Q: A lysine on a target helix sits between acidic side chains from both chains of an antibody Fv. The target is a DUF4926 domain-containing protein from Williamsia sp. Leaf354, possibly just one domain of it.

Target sequence: MRDRIAEHDTVRLTAGIEKLGIPAGSLAVVLAIYTSPREGYEVEVVDDTGETLFQGVVGRGDLEIVKRSSPNG

Starting Fv: VH: QVQLQQSGAELVRPGTSVKVSCKASGYSVSSFVAEWIKQRPGQGLEWIGVIAMNRGNTNYNEKFRVKATLTADKSSSTAYMQLSSLTSDDSAVYFCARGNFDYWGQGTLVTVSA VL: DIVMTQAAPSVPVTPGESVSISCRSSKSLVSSNGYSNLFWFLQRPGQSPQVLIYRASDRYSGVPDRFSGSGSGTAFTLRISRVEAEDVGVYYCMQDSSKEVTFGSGTRLEIK

A model of the two together, with the target as the first chain:
Amino acid sequence: MRDRIAEHDTVRLTAGIEKLGIPAGSLAVVLAIYTSPREGYEVEVVDDTGETLFQGVVGRGDLEIVKRSSPNG
Amino acid sequence: QVQLQQSGAELVRPGTSVKVSCKASGYSVSSFVAEWIKQRPGQGLEWIGVIAMNRGNTNYNEKFRVKATLTADKSSSTAYMQLSSLTSDDSAVYFCARGNFDYWGQGTLVTVSA
Amino acid sequence: DIVMTQAAPSVPVTPGESVSISCRSSKSLVSSNGYSNLFWFLQRPGQSPQVLIYRASDRYSGVPDRFSGSGSGTAFTLRISRVEAEDVGVYYCMQDSSKEVTFGSGTRLEIK
Repeated sequence: MRDRIAEHDTVRLTAGIEKLGIPAGSLAVVLAIYTSPREGYEVEVVDDTGETLFQGVVGRGDLEIVKRSSPNG
Repeated sequence: QVQLQQSGAELVRPGTSVKVSCKASGYSVSSFVAEWIKQRPGQGLEWIGVIAMNRGNTNYNEKFRVKATLTADKSSSTAYMQLSSLTSDDSAVYFCARGNFDYWGQGTLVTVSA
Repeated sequence: DIVMTQAAPSVPVTPGESVSISCRSSKSLVSSNGYSNLFWFLQRPGQSPQVLIYRASDRYSGVPDRFSGSGSGTAFTLRISRVEAEDVGVYYCMQDSSKEVTFGSGTRLEIK
């Protein structure tokens, strides 16, 4: 897989966090990337008004890139 | 290192309430999702519910929806669980764990005794 | 919601031998991303549970490679090769794929 996630990318959850009512396909922004003790991505999931629903760590397989962060390309 | 420190053992009377705390250290409060788990003596594990610290949103095992109330204090990185209308069936060790279950608190023994 | 079944309440083992512990779910645990969100834990006497396996087969950091998880969908197995005395305790499976988290009833590993 050549597509690497970067901080501030917009991503989509490939599976939901059902216990917290967050469906698959929810949009999120990557806030941080961790490599230890295992690969992890801290994401912020927002509702359609822009308010945070969830902030926490998920794995690479839980994310699909929607829009790369683009500090001038 | 991530550490979850729970409050001490409780000996309480039936019909009262108790509040157990779980303080996280070693990571940002923004990453704190607390899970609560019950274990009766010699018995298995039962999930009580979850709270996401950043907004305080909760979800409960239906069995515990009336019994347990989960709250959080983001400024102190502490999650709380209150158990109401205590009976002998509530006597158990109660664990907190963070949301991916990789770190667990040491457990809090609650004993309900007439 | 999802019932997790560990049919064997205990499994005796001779040190140095291998053992398998089974877990079944009442519904498929495969999520839309293809993973089964199934965990295995060990709880030693008087201790908190300790995670061994996530996503049915991925070993958590620091867990010896003699622990291996397999299975998908509704049927899962934890295999412990070359069992050591420190492996005794109760093993729980757990699913985190639905609105509620549920644990299996536990399987006690005993040295015979």

How is that lysine held?

A: Target Lys19 forms salt bridges with Glu35 of the heavy chain (HC) and Asp96 of the light chain (LC), numbering sequentially along each chain. Every structure and outcome here is a prediction, with no measured affinity behind it.

Q: What does HC p.Asn57Ser do in CDR-H2?

A: It underperforms the starting design in silico. Asn57 only grazes target Leu20 and Leu53, and with serine no reliable pose emerges. A smaller polar side chain may offer these leucines too little.

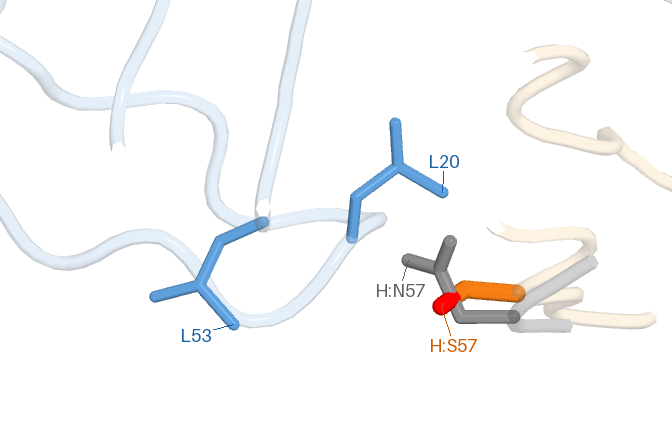
HC p.Asn57Ser by target Leu20 and Leu53, with the old side chain gray, the new one orange and target residues blue. Throughout, dashed lines are the polar contacts of just the one model drawn; the text follows the consensus of the predictions, so the two can differ.

Q: And LC p.Asn33Asp, in CDR-L1?

A: The modelled interaction gets weaker. Asn33 hydrogen-bonds to target Thr14 and Asp62, whereas the variant cannot be placed with confidence. Aspartate loses the amide's hydrogen-bond donor and brings negative charge toward Asp62, a plausible cost.

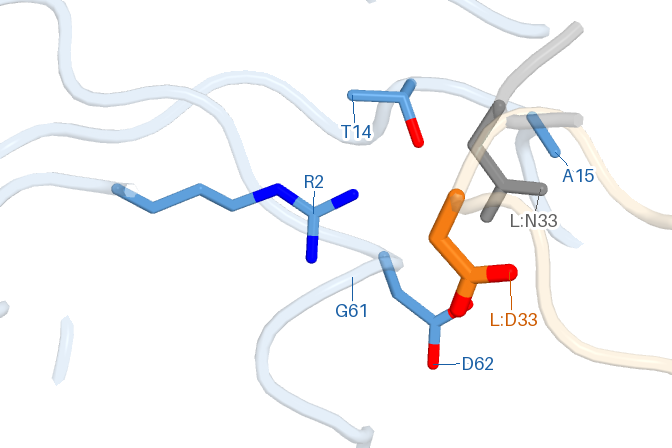
LC p.Asn33Asp with target Thr14, Ala15, Gly61 and Asp62.

Q: How does HC p.Asn100Thr fare in CDR-H3?

A: It about matches the running best, still the starting design. Asparagine brushes target Arg38; threonine brushes Arg38 and Val57. HC Arg55 gains packing on target Glu51 while HC Gly99 loses its backbone hydrogen bond to Lys19, perhaps an even trade.

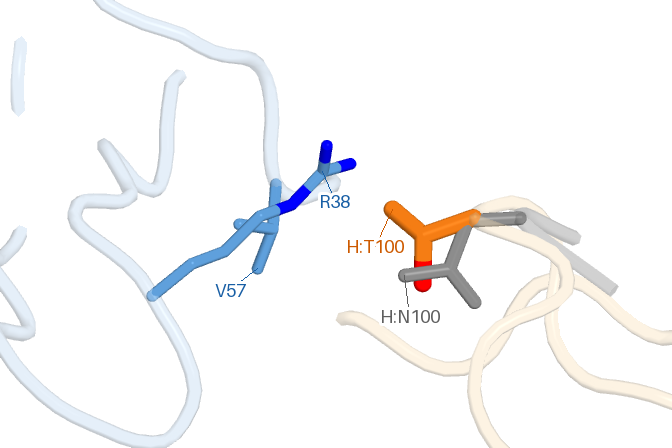
HC p.Asn100Thr with target Arg38 and Val57.

Q: What about HC p.Arg55Gln with LC p.Ser61Ile?

A: The modelled interaction is essentially unchanged, so neither is kept. In CDR-H2, Arg55 rests against target Thr52 and Leu53, glutamine against Thr52 alone. In CDR-L2, isoleucine gives up serine's faint touch on target Pro37. The pose also shifts, making the individual effects hard to read.

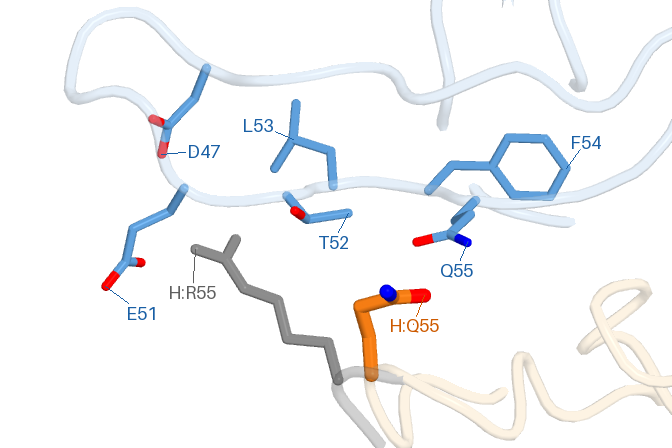
HC p.Arg55Gln with target Asp47, Glu51, Thr52 and Leu53.

Q: What comes of HC p.Asn59Tyr, in CDR-H2?

A: It underperforms in silico by a wide margin. Asn59 lies against target Lys19 and hydrogen-bonds to its backbone. With tyrosine the pose is uncertain; the ring probably cannot reproduce that close polar fit.

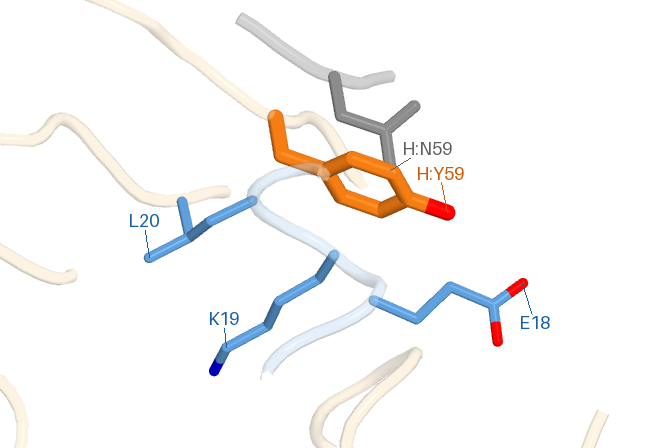
HC p.Asn59Tyr with target Glu18, Lys19 and Leu20.

Q: And HC p.Phe32Lys, in CDR-H1?

A: The modelled interaction weakens, and no dependable pose is found. Phe32 has no persistent target contact at this stage, so contacts do not explain it. The ring may support the loop's shape.

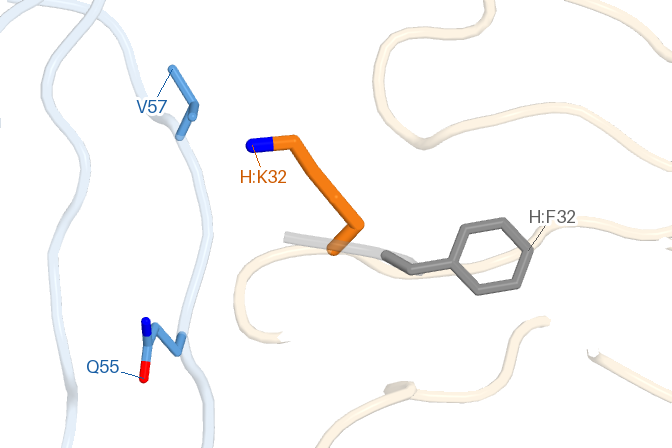
HC p.Phe32Lys with target Gln55 and Val57.

Q: What does HC p.Asn57Leu do?

A: It outperforms in silico and becomes the running best. Where asparagine grazes target Leu20 and Leu53, leucine grazes only Leu53, so added contact is not the explanation. Taken with the serine result, this suggests that a sizeable nonpolar side chain suits these greasy surroundings.

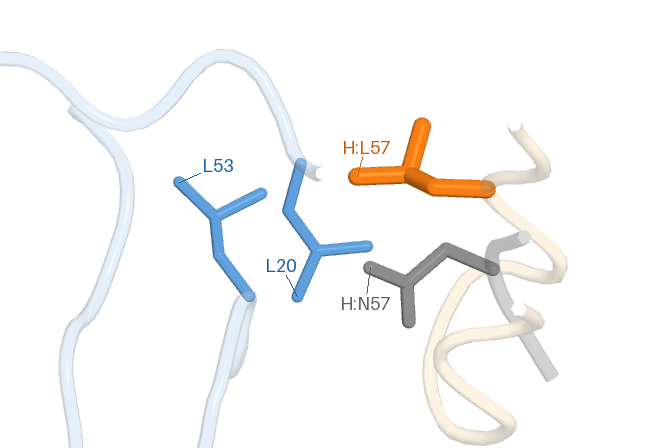
HC p.Asn57Leu with target Leu20 and Leu53.

Q: On that background, what about HC p.Arg55Lys?

A: It comes out about level in silico and is not kept. Arg55 now forms a salt bridge with target Asp47 and packs against Glu51, Thr52 and Leu53. Lysine retains the bridge and the Glu51 contact, while HC Ser31 gains packing on target Glu42. Either cation seems to serve.

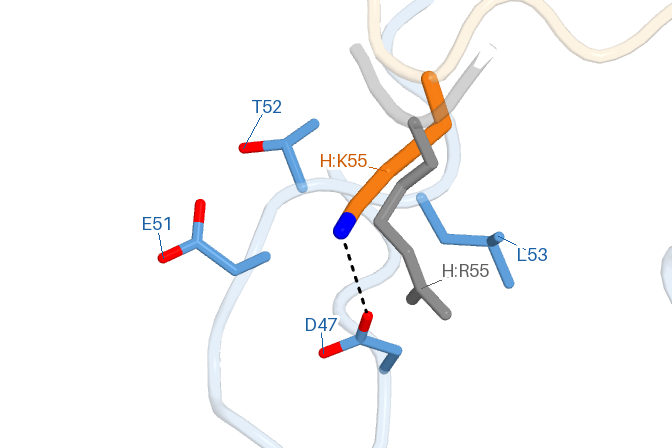
HC p.Arg55Lys with target Asp47, Glu51, Thr52 and Leu53.

Q: How does LC p.Lys99Val fare in CDR-L3?

A: It underperforms the running best in silico. Lys99 lies against target Glu18, and valine leaves the pose unresolved. A long, positive side chain plausibly suits that glutamate, although no salt bridge appears.

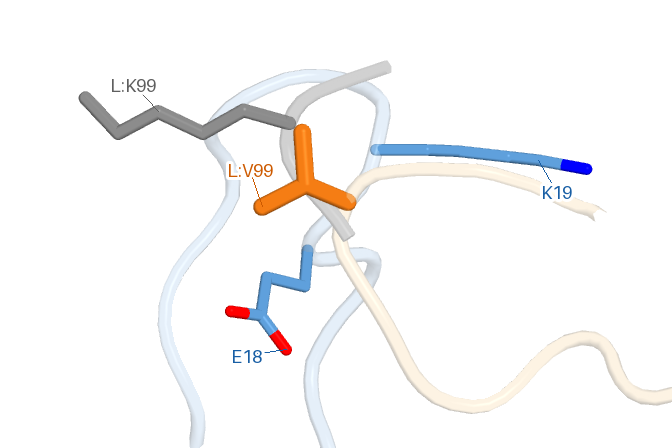
LC p.Lys99Val with target Glu18 and Lys19.

Q: What happens with HC p.Asn59Leu plus LC p.Asp58Asn?

A: The modelled interaction gets much weaker, with no trustworthy pose. Leucine's side chain cannot make Asn59's hydrogen bond to the target Lys19 backbone, while Asp58, in CDR-L2, has no lasting target contact to lose. The tyrosine round makes HC position 59 the likelier cause, but the pair is not separated.

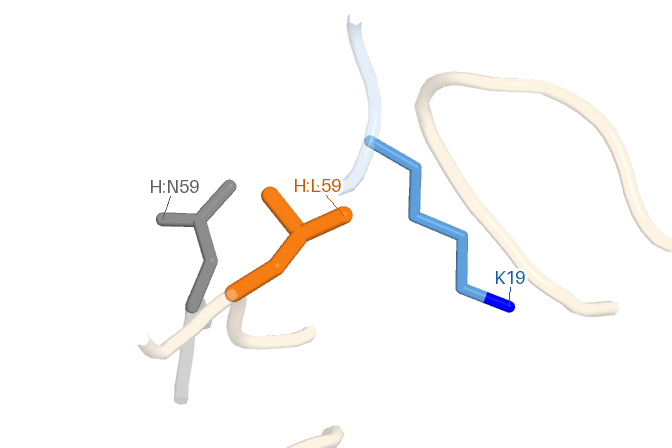
HC p.Asn59Leu with target Lys19.

Q: And LC p.Asn33Gln?

A: In silico, it underperforms. Asn33 bonds to target Thr14 and Asp62 and nestles against Thr14 and Ala15; glutamine yields no convincing placement. The amide survives but reaches farther, so length apparently matters too.

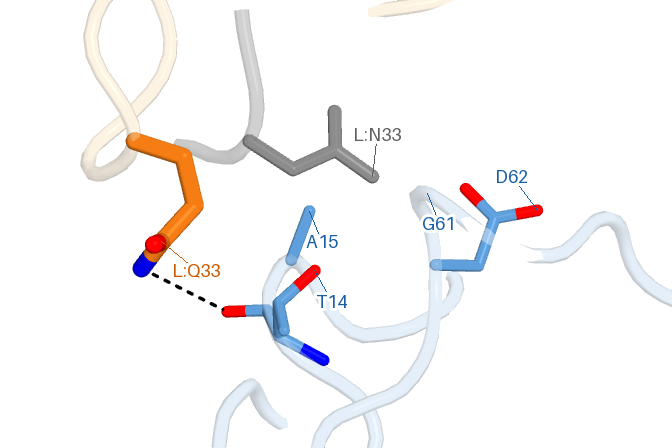
LC p.Asn33Gln with target Thr14, Ala15, Gly61 and Asp62.

Q: What about LC p.Asn33Tyr?

A: The modelled interaction gets weaker. Tyrosine gives up the hydrogen bonds to Thr14 and Asp62 and settles against target Arg12, Ala24 and Gly25. LC Arg55 gains packing on target Gly61, but LC Ser61 loses it on Pro37 and LC Lys99 on Glu18. All the replacements tried here suggest a need for a short, neutral amide.

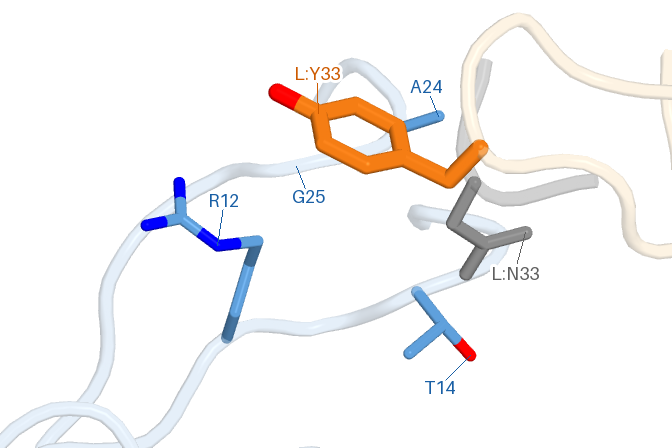
LC p.Asn33Tyr, with the old binder laid onto the new pose, by target Arg12, Thr14, Ala24 and Gly25.

Q: How do LC p.Ser98Tyr and p.Lys99Tyr do together?

A: The pair underperforms in silico. Like serine, Tyr98 only skims target Glu18 and Lys19, and Tyr99 still packs against Glu18, so the contacts leave the drop unexplained. Losing the positive charge would fit the valine result, though Tyr98 could contribute.

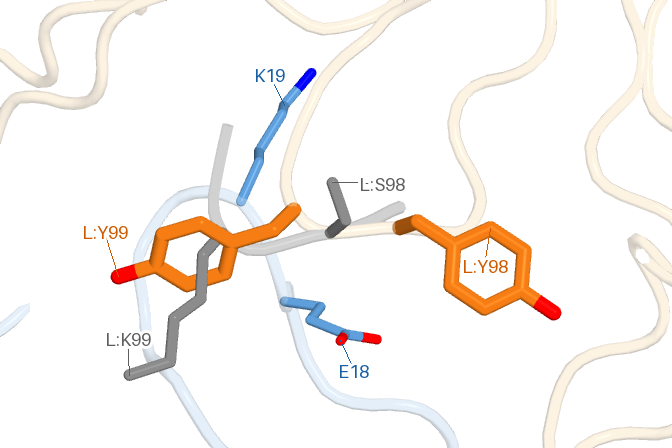
LC p.Ser98Tyr and p.Lys99Tyr with target Glu18 and Lys19.

Q: What does LC p.Ser36Thr do in CDR-L1?

A: The modelled interaction gets stronger, and threonine joins HC Leu57 in the running best. Neither serine nor threonine holds a target contact. However, neighboring LC Tyr35 gains a hydrogen bond to the target Gly61 backbone and packing on Asp62. HC Asn100 bonds to the target Val57 backbone, while HC Gly99 loses its bond to Lys19. The added methyl may act indirectly by steadying the loop.

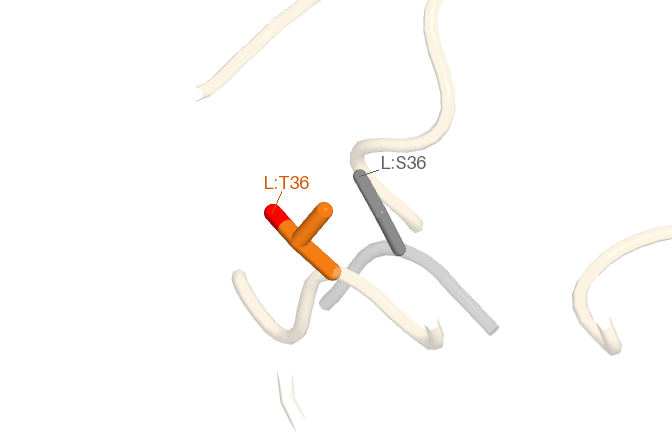
LC p.Ser36Thr, with no target residue near enough to be drawn.

Q: And LC p.Tyr60Leu with p.Ser61Asn, in CDR-L2?

A: Together they outperform the running best in silico, and both are kept. Leu60 preserves tyrosine's packing on target Pro37 and Arg38 but drops its hydrogen bond to Arg38. Asn61 retains serine's packing and hydrogen bonds at Pro37 and also bonds to the target Thr35 backbone. Arg38 gains a backbone hydrogen bond from HC Asn100, plus packing and a salt bridge from HC Asp102. Leucine may make room while asparagine extends the hold on this loop, but neither can be credited alone.

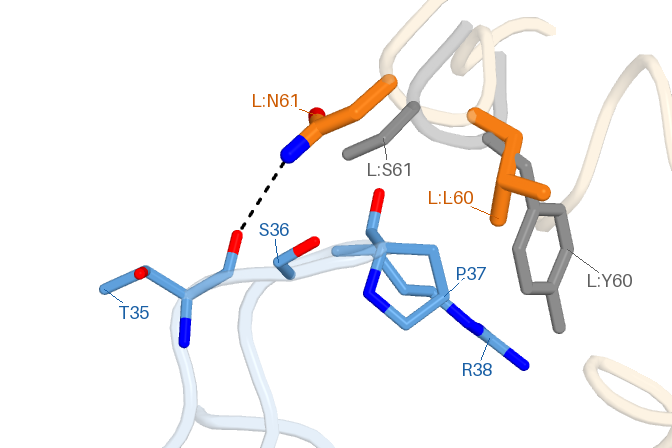
LC p.Tyr60Leu and p.Ser61Asn with target Thr35, Ser36, Pro37 and Arg38.

Q: Which design is best overall?

A: The one combining HC p.Asn57Leu with LC p.Ser36Thr, p.Tyr60Leu and p.Ser61Asn. It far outperforms the start in silico, with a confidently predicted interface.

Final Fv: VH: QVQLQQSGAELVRPGTSVKVSCKASGYSVSSFVAEWIKQRPGQGLEWIGVIAMNRGLTNYNEKFRVKATLTADKSSSTAYMQLSSLTSDDSAVYFCARGNFDYWGQGTLVTVSA VL: DIVMTQAAPSVPVTPGESVSISCRSSKSLVSSNGYTNLFWFLQRPGQSPQVLIYRASDRLNGVPDRFSGSGSGTAFTLRISRVEAEDVGVYYCMQDSSKEVTFGSGTRLEIK

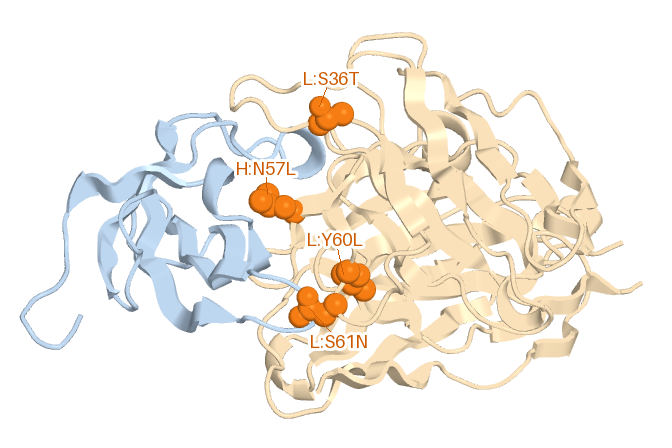
The whole final complex, with the target pale blue, the binder pale orange and side chains that differ from the start as orange spheres.

Q: What does this target want from a binder?

A: Around target Lys19, the predictions favor acids at HC 35 and LC 96, asparagine at HC 59 for its backbone, and lysine at LC 99 beside Glu18. They favor nonpolar side chains at HC 50, 52 and 57 against target Leu20 and Leu53. HC 55 is more tolerant, though its arginine pairs with target Asp47 and Glu51.

Near target Thr14, Gly61 and Asp62, they favor LC Asn33 and Tyr35, with Thr36 next door. At target Pro37 and Arg38, they favor LC Leu60 and Asn61 together, alongside HC Asp102.

They argue against changing the charge or size of LC Asn33, putting bulky or greasy residues at HC 59, shrinking HC 57 to serine, neutralizing LC Lys99, or placing lysine at HC 32, whose phenylalanine ends up against target Gln55.